# Mutating a minibinder against a single-stranded DNA-binding protein

The target was a single-stranded DNA-binding protein from Hydrogenophaga sp.

Target sequence: MNNVIVIQRHAHLAGAVKLEFVKGREGQLARAVLTAISNQYRGRGEEREERSIAIRWTLWGTQAEHAAEYLGKGSHVNLLGRVHNTQYQDSEGREVHGLEFTAEDIDYLDSKAKREARRARHSAHSAHNQARSKRQPAHA

Starting binder sequence: SKNRFRVKSERIKNYLIVYIYNEDGEEILVIIMDKDSPNFILPLSDGRSLYIDPKTGEVTFRD

A model of the two together, with the target as the first chain:
């Protein structure tokens, strides 16, 4: 696999972190998807133009759970990860090509107060998810 | 004037490193590619794509 490293800086999340649990080797494995936007400051006055670089990042395991706990729409982050080409067939048998970005590290750039407020809201959601899944307390 | 993103690149050994800056001079994207990597093509919100050929070092914004 070719080694392409991507660092996206000064990004803000376009929406909520989408967290799911999938089957892994030792039970459930967390997978999260988030879209991070780095805006280009553009023009001045009435000729301003919005341009952005948007990257959809996938996170795995503990990192996915932490992102869902602390991040949400508008969260300010830096991301570092790797990308690889994907190729798959759609429902009509046509080949589809794309890029898949997997985050390896996230700098959480929001203020401490803002992060804690999000954490408090997401703690109720995390408890709900634990109640719905077959959790393994021995792993915790 | 042609692009509002400013782009720099350098080659270090077998790697091409591409830096993208906004108009304020902030580094907003860094891409590090092995010379044998496939072309990097990232669609942008304005309908253009960021295109990088790691073999040649070409970096362009394409309609």

All structures and outcomes here were predicted by computer, and none was confirmed by experiment.

## 1. Position 30

Mutating V to I at position 30 increased predicted affinity, and this mutant became the running best. Both residues, in the binder's third strand, paired backbone to backbone with target I7 and rested against its side chain. The contacts were unchanged, but isoleucine keeps valine's strand-friendly branching and adds a carbon, which may have filled the space better.

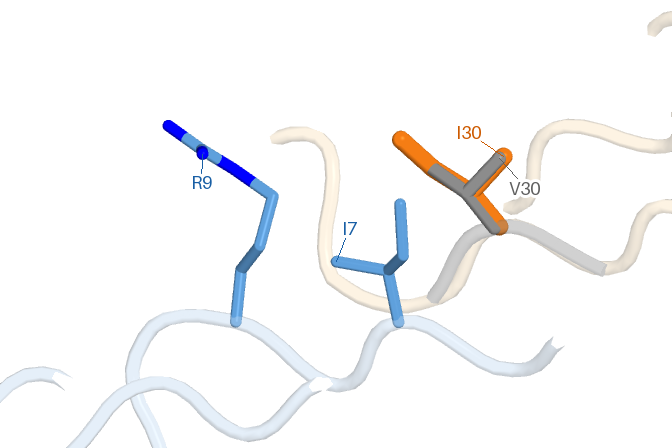
V to I at binder position 30 beside target I7 and R9, with the old side chain gray, the new one orange and the target's residues blue. The close-ups each come from a single predicted structure, whose polar contacts are dashed; a bond that most other predictions lack is treated as absent in the text.

## 2. Position 5

With F to V at position 5, the binder ranked worse than the running best. From its loop, binder F5 had lain against target Q40, S52 and I53, whereas valine only grazed S52. The small side chain apparently could not span the surface that the ring had covered.

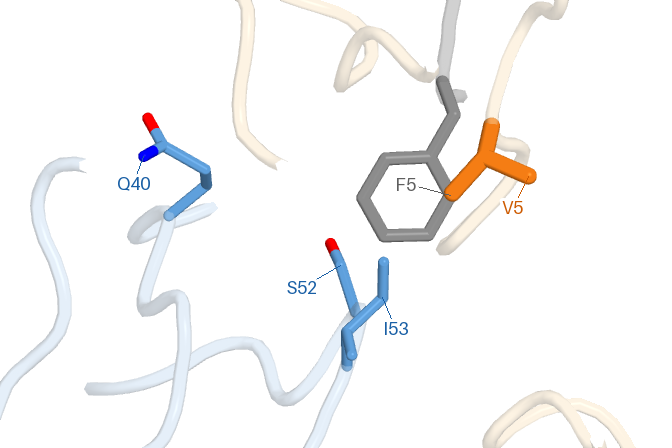
F to V at binder position 5, with target Q40, S52 and I53.

## 3. Position 29

L to V at position 29 gave a poorer predicted binder. In the third strand, binder L29 had reached target Q8 and I53, and valine kept only I53. Binder I20 also met I53, while binder F40 lost target V6. Leucine's extra length seemed to matter here.

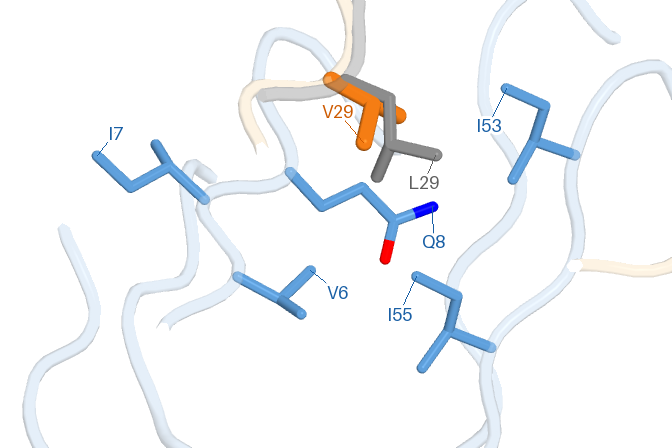
L to V at binder position 29, with target V6, I7, Q8, I53 and I55.

## 4. Position 29

The mutant with L to S at position 29 ranked far worse. It could not be placed reliably on the target, so its contacts were unknown. Serine is small and polar, and probably made a poor substitute for leucine against target Q8 and I53. Together with the valine result, this suggested a need for both reach and hydrophobic surface.

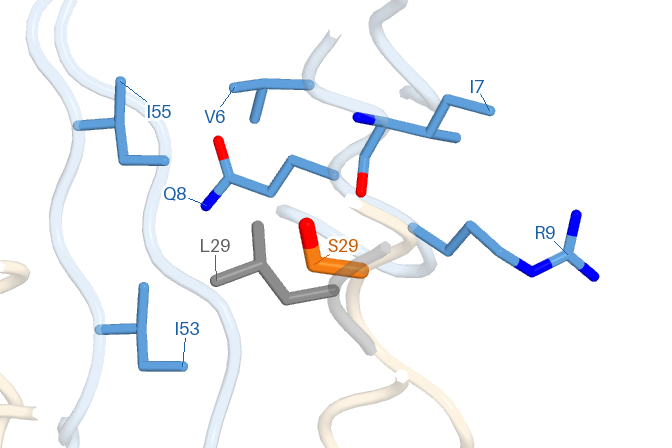
L to S at binder position 29, laid onto the earlier design's pose, with target V6, I7, Q8, R9, I53 and I55.

## 5. Position 42

L to H at position 42 was disfavored by the calculation. Binder L42, in the fourth strand, had only brushed target I53, A54, I55 and F101. Histidine settled against I55 and F101 and hydrogen-bonded to the A54 backbone, and binder L44 reached I53. These gains did not explain the decline, although placing a polar ring among hydrophobic residues may have carried a cost.

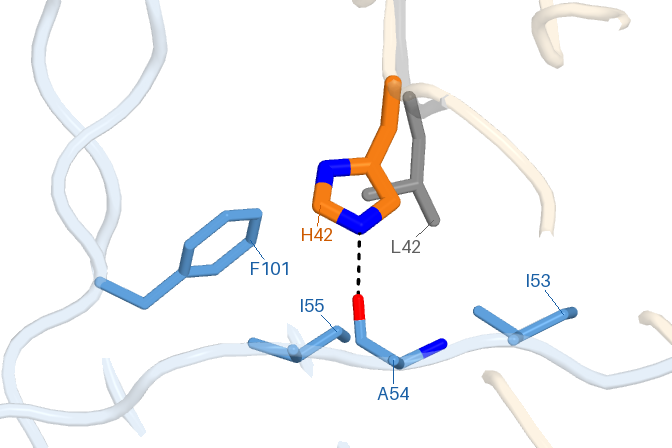
L to H at binder position 42, with target I53, A54, I55 and F101.

## 6. Position 32

Predicted affinity fell sharply with I to N at position 32. This third-strand residue kept its backbone pairing with target I5 but lost its side-chain contact there. Target V6 also lost binder F40 and gained binder I31. Backbone pairing was apparently not enough without a nonpolar side chain to cover I5.

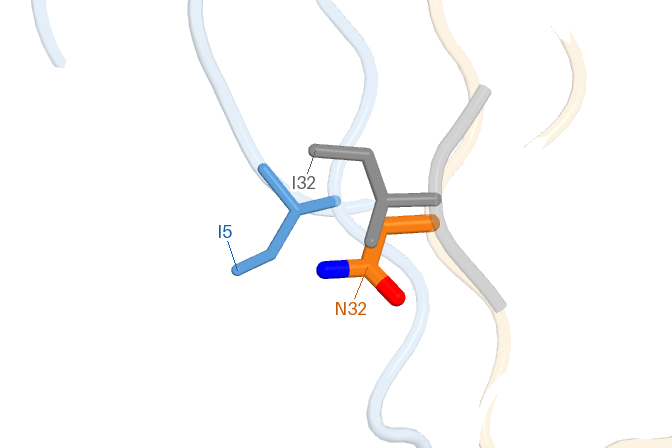
I to N at binder position 32, with target I5.

## 7. Position 26

The mutant with E to A at position 26 was predicted to bind much more weakly. Binder E26 had leaned from its loop onto target H10, while alanine found no lasting partner. New contacts elsewhere, including a salt bridge from binder D24 to target R42, did not compensate. Glutamate's length, its charge or both may have been important.

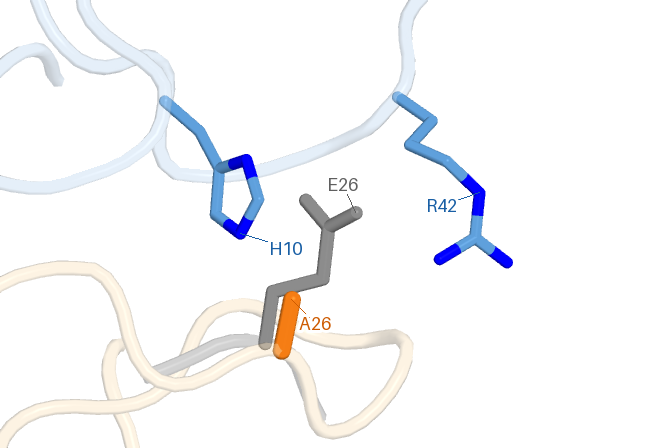
E to A at binder position 26, with target H10 and R42.

## 8. Positions 40 and 45

Combining F to L at position 40 with S to T at position 45 ranked worse. In the fourth strand, binder F40 had covered target V4, V6, L99 and F101, but leucine reached only L99. In the nearby loop, threonine kept serine's contacts with target S52 and added a hydrogen bond to it. Lost hydrophobic coverage was the likelier cause, though the mutations were not separated.

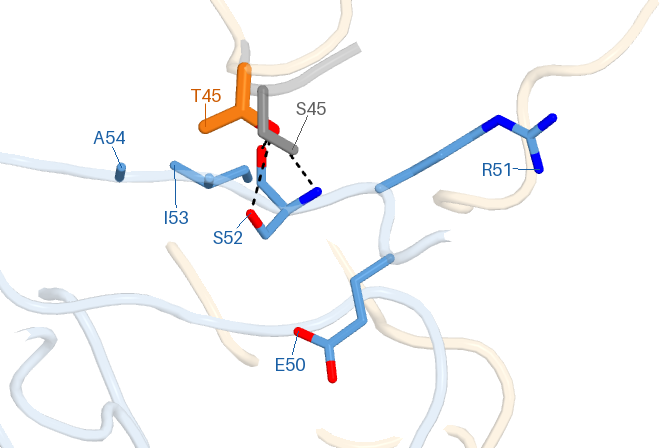
S to T at binder position 45, with target E50, R51, S52, I53 and A54.

## 9. Positions 23 and 40

E to L at position 23, together with F to I at position 40, decreased predicted affinity. The loop leucine kept glutamate's contact with target Y41 and added backbone pairing and side-chain contact with target Q40. Binder I40, however, reached only L99 of the hydrophobic patch, and binder I30 lost its side-chain contact with target I7. Neither mutation could be blamed alone, but an aliphatic residue again covered less than phenylalanine.

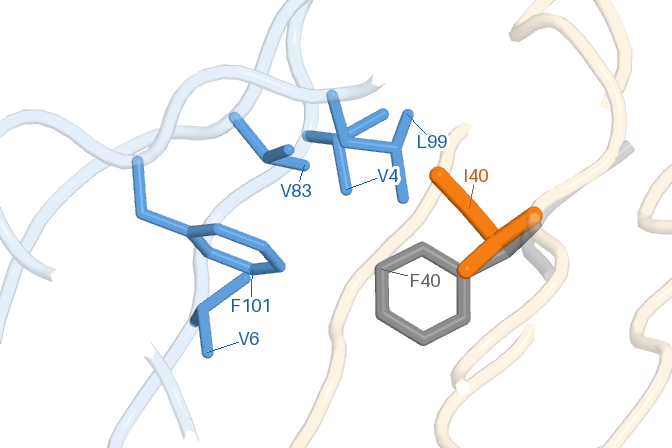
F to I at binder position 40, with target V4, V6, V83, L99 and F101.

## 10. Positions 30 and 33

The pair I to Q at position 30 and M to Y at position 33 made a far poorer predicted binder. Both third-strand positions kept their partners, target I7 and V4 respectively, while binder F40 lost target V6 and F101. The retained contacts did not account for so large a drop. A polar amide beside I7, or a bulky ring beside V4, might have fitted poorly.

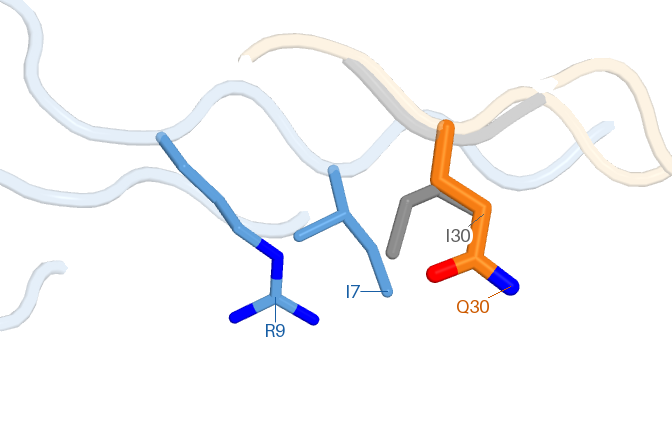
I to Q at binder position 30, with target I7 and R9.

## 11. Position 22

N to Y at position 22 was strongly disfavored by the calculation. Binder N22 had sat in a loop against target Q40. Tyrosine instead lay against target R51 and hydrogen-bonded to its backbone, and binder F40 lost target V6 and F101. The large ring may have shifted the fit across the interface, costing more than its new bond returned.

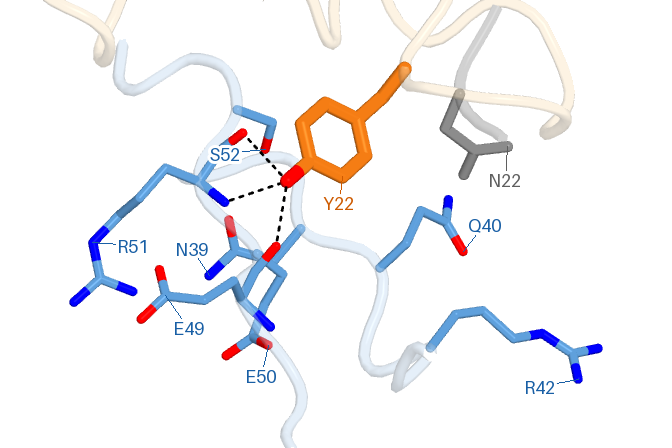
N to Y at binder position 22, with target N39, Q40, R42, E49, E50, R51 and S52.

## 12. Positions 37 and 45

With S to L at position 37 and S to Y at position 45, predicted affinity was about unchanged, and the running best stayed. Binder S37 had skimmed target N3 and V4, whereas leucine met target N2. Tyrosine left target S52 for T35, A54 and R56, pairing its backbone with A54. Binder F40 lost target V6 and F101, so gains and losses may have cancelled.

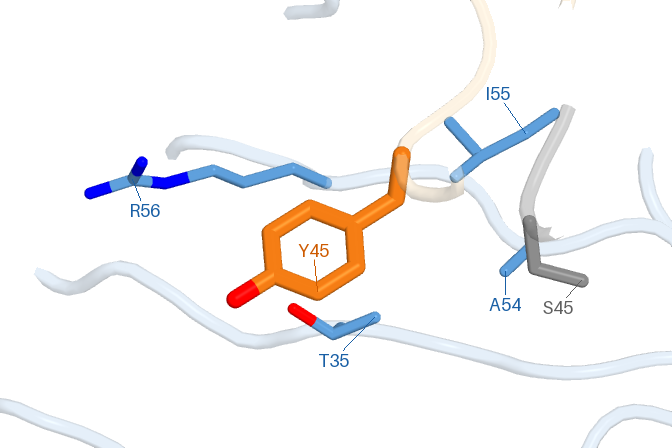
S to Y at binder position 45, with the old binder laid onto the new pose, beside target T35, A54, I55 and R56.

## 13. Positions 26 and 40

The mutant carrying E to R at position 26 and F to W at position 40 ranked far worse. Arginine still touched target H10, but reversed the charge near target R9 and R42. Tryptophan kept target V4 and L99 and gained V83, while losing V6 and F101. Unfavorable charge, an oversized ring or both could have been responsible.

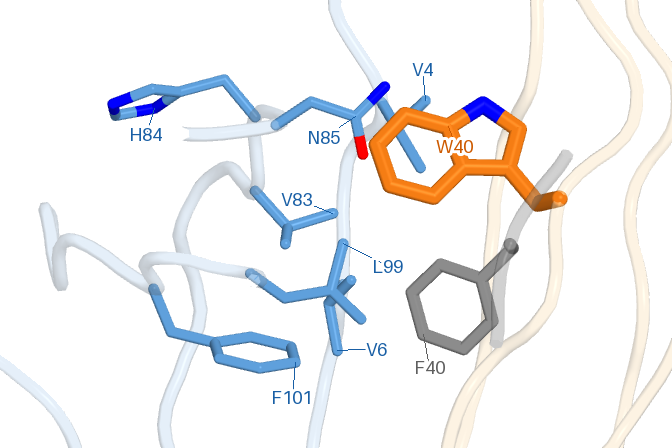
F to W at binder position 40, with target V4, V6, V83, H84, N85, L99 and F101.

## 14. Positions 30 and 42

I to V at position 30 with L to S at position 42 was predicted to bind far more weakly, and yielded no trustworthy placement on the target. Valine undid the first mutation, beside target I7, while serine removed nonpolar bulk near target I55 and F101. Since the starting binder had docked with V30, the serine, alone or in combination, was the stronger suspect.

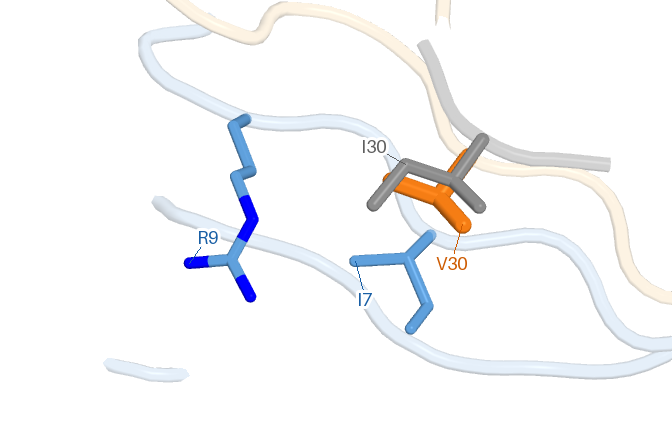
I to V at binder position 30, with target I7 and R9.

## 15. Positions 2 and 45

K to N at position 2 with S to T at position 45 ranked better, and both were carried into the new running best. Binder K2 had lacked a consistent partner, and asparagine lightly touched target R51, which binder R4 now also contacted despite their like charges. Threonine preserved serine's contacts with target S52. Removing a positive charge near R51 may have helped, as may threonine's added methyl group, but neither was isolated.

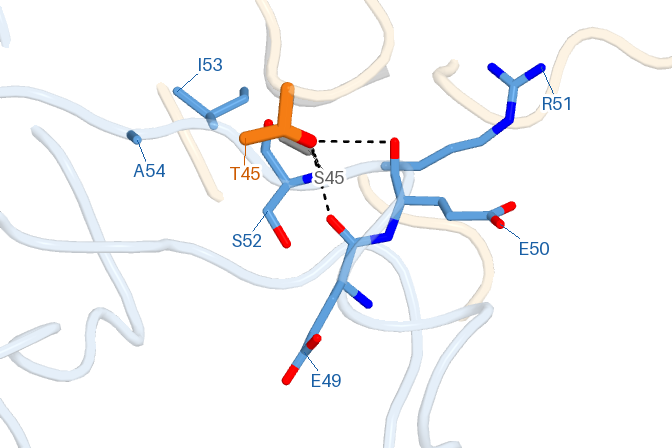
S to T at binder position 45, with target E49, E50, R51, S52, I53 and A54.

## 16. Positions 3 and 4

The mutant with N to H at position 3 and R to D at position 4 was predicted to bind more tightly and became the running best. In this loop, binder N3 had made no regular contact, while histidine hydrogen-bonded through its backbone to target R51. Aspartate kept arginine's backbone bond to target Q40, gave up its side-chain contacts, and removed a positive charge close to R51. Reduced repulsion, the new bond or both plausibly explained the gain.

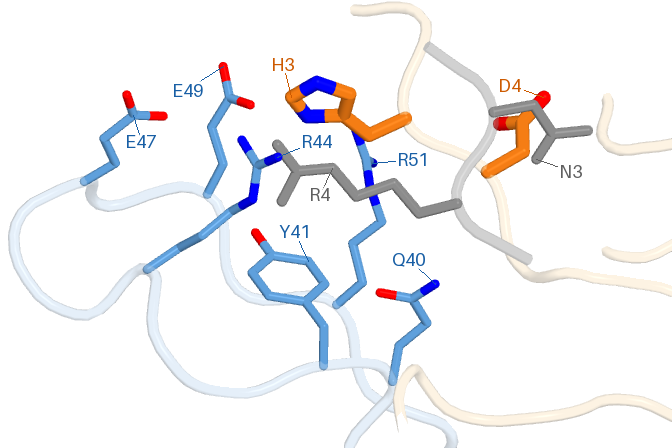
N to H at binder position 3 and R to D at position 4, with target Q40, Y41, R44, E47, E49 and R51.

## 17. Position 42

L to H at position 42, now in the updated running best, ranked about the same and was not kept. Leucine had contacted target F101, and histidine again added I55 and a bond to the A54 backbone. Meanwhile binder I28 lost target I53, and binder F40 lost target V4. This mutation had been disfavored earlier, so its effect seemed to depend on the surrounding sequence.

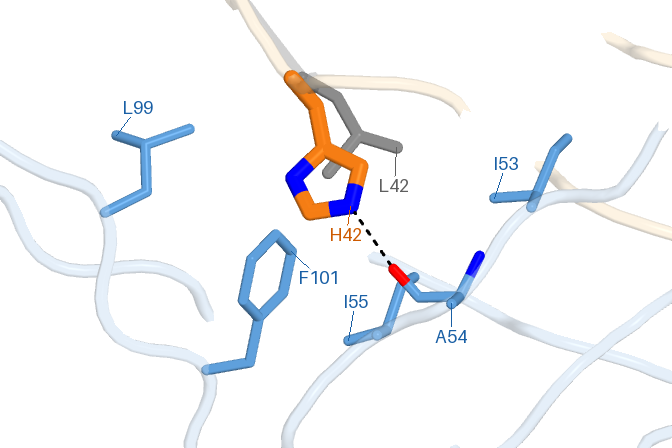
L to H at binder position 42, with target I53, A54, I55, L99 and F101.

## 18. Positions 22 and 28

N to I at position 22 with I to L at position 28 gave a poorer predicted binder. In the third strand, leucine kept the backbone pairing with target R9 and the contacts with S38 and I53, and added N39. Binder I22 only grazed target Q40, binder F5 lost Q40, and binder E23 lost both Q40 and Y41. Binder E26 gained hydrogen bonds to target H10 and Q40, but the loosening around Q40 may have outweighed them. Either mutation could have caused it.

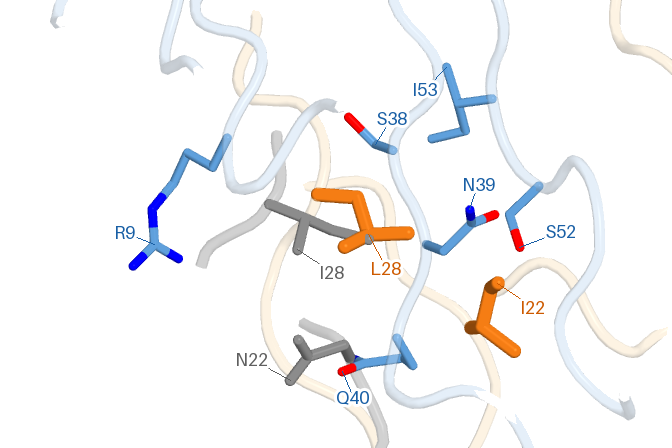
N to I at binder position 22 and I to L at position 28, with target R9, S38, N39, Q40, S52 and I53.

## The best design

Mutant 16 was best overall, ranking far better than the start, with a confidently predicted interface. It carried K to N at position 2, N to H at position 3, R to D at position 4, V to I at position 30 and S to T at position 45.

Final binder sequence: SNHDFRVKSERIKNYLIVYIYNEDGEEILIIIMDKDSPNFILPLTDGRSLYIDPKTGEVTFRD

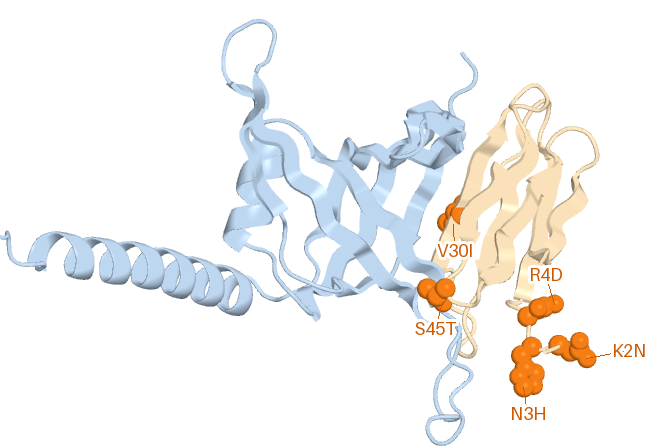
The final complex, with the target pale blue, the binder pale orange and the side chains that differ from the start as orange spheres.

## What this target wants from a binder

The predictions favored a binder strand that paired its backbone with target R9, I7 and I5 through I28, I30 and I32, and that carried sizeable hydrophobic side chains. Isoleucine was preferred to valine at position 30, and leucine to valine at position 29. Polar replacements at 29 and 32 were heavily penalized.

Aromatic coverage was favored on either side: binder F5 against target Q40, S52 and I53, and binder F40 over target V4, V83, L99 and F101. Every replacement of F40 ranked worse, though each came with a second mutation. Binder L42 also met F101, and histidine there was at best neutral.

In the loops, the calculation favored keeping binder E26 beside target H10 and the compact N22 beside target Q40, while T45 retained hydrogen bonding to target S52. It also preferred paired mutations that removed positive charge from positions 2 and 4, near target R51. The changes it discouraged were shrinking the hydrophobic anchors, trimming position 26 and placing a large ring at position 22, even when new contacts appeared in exchange.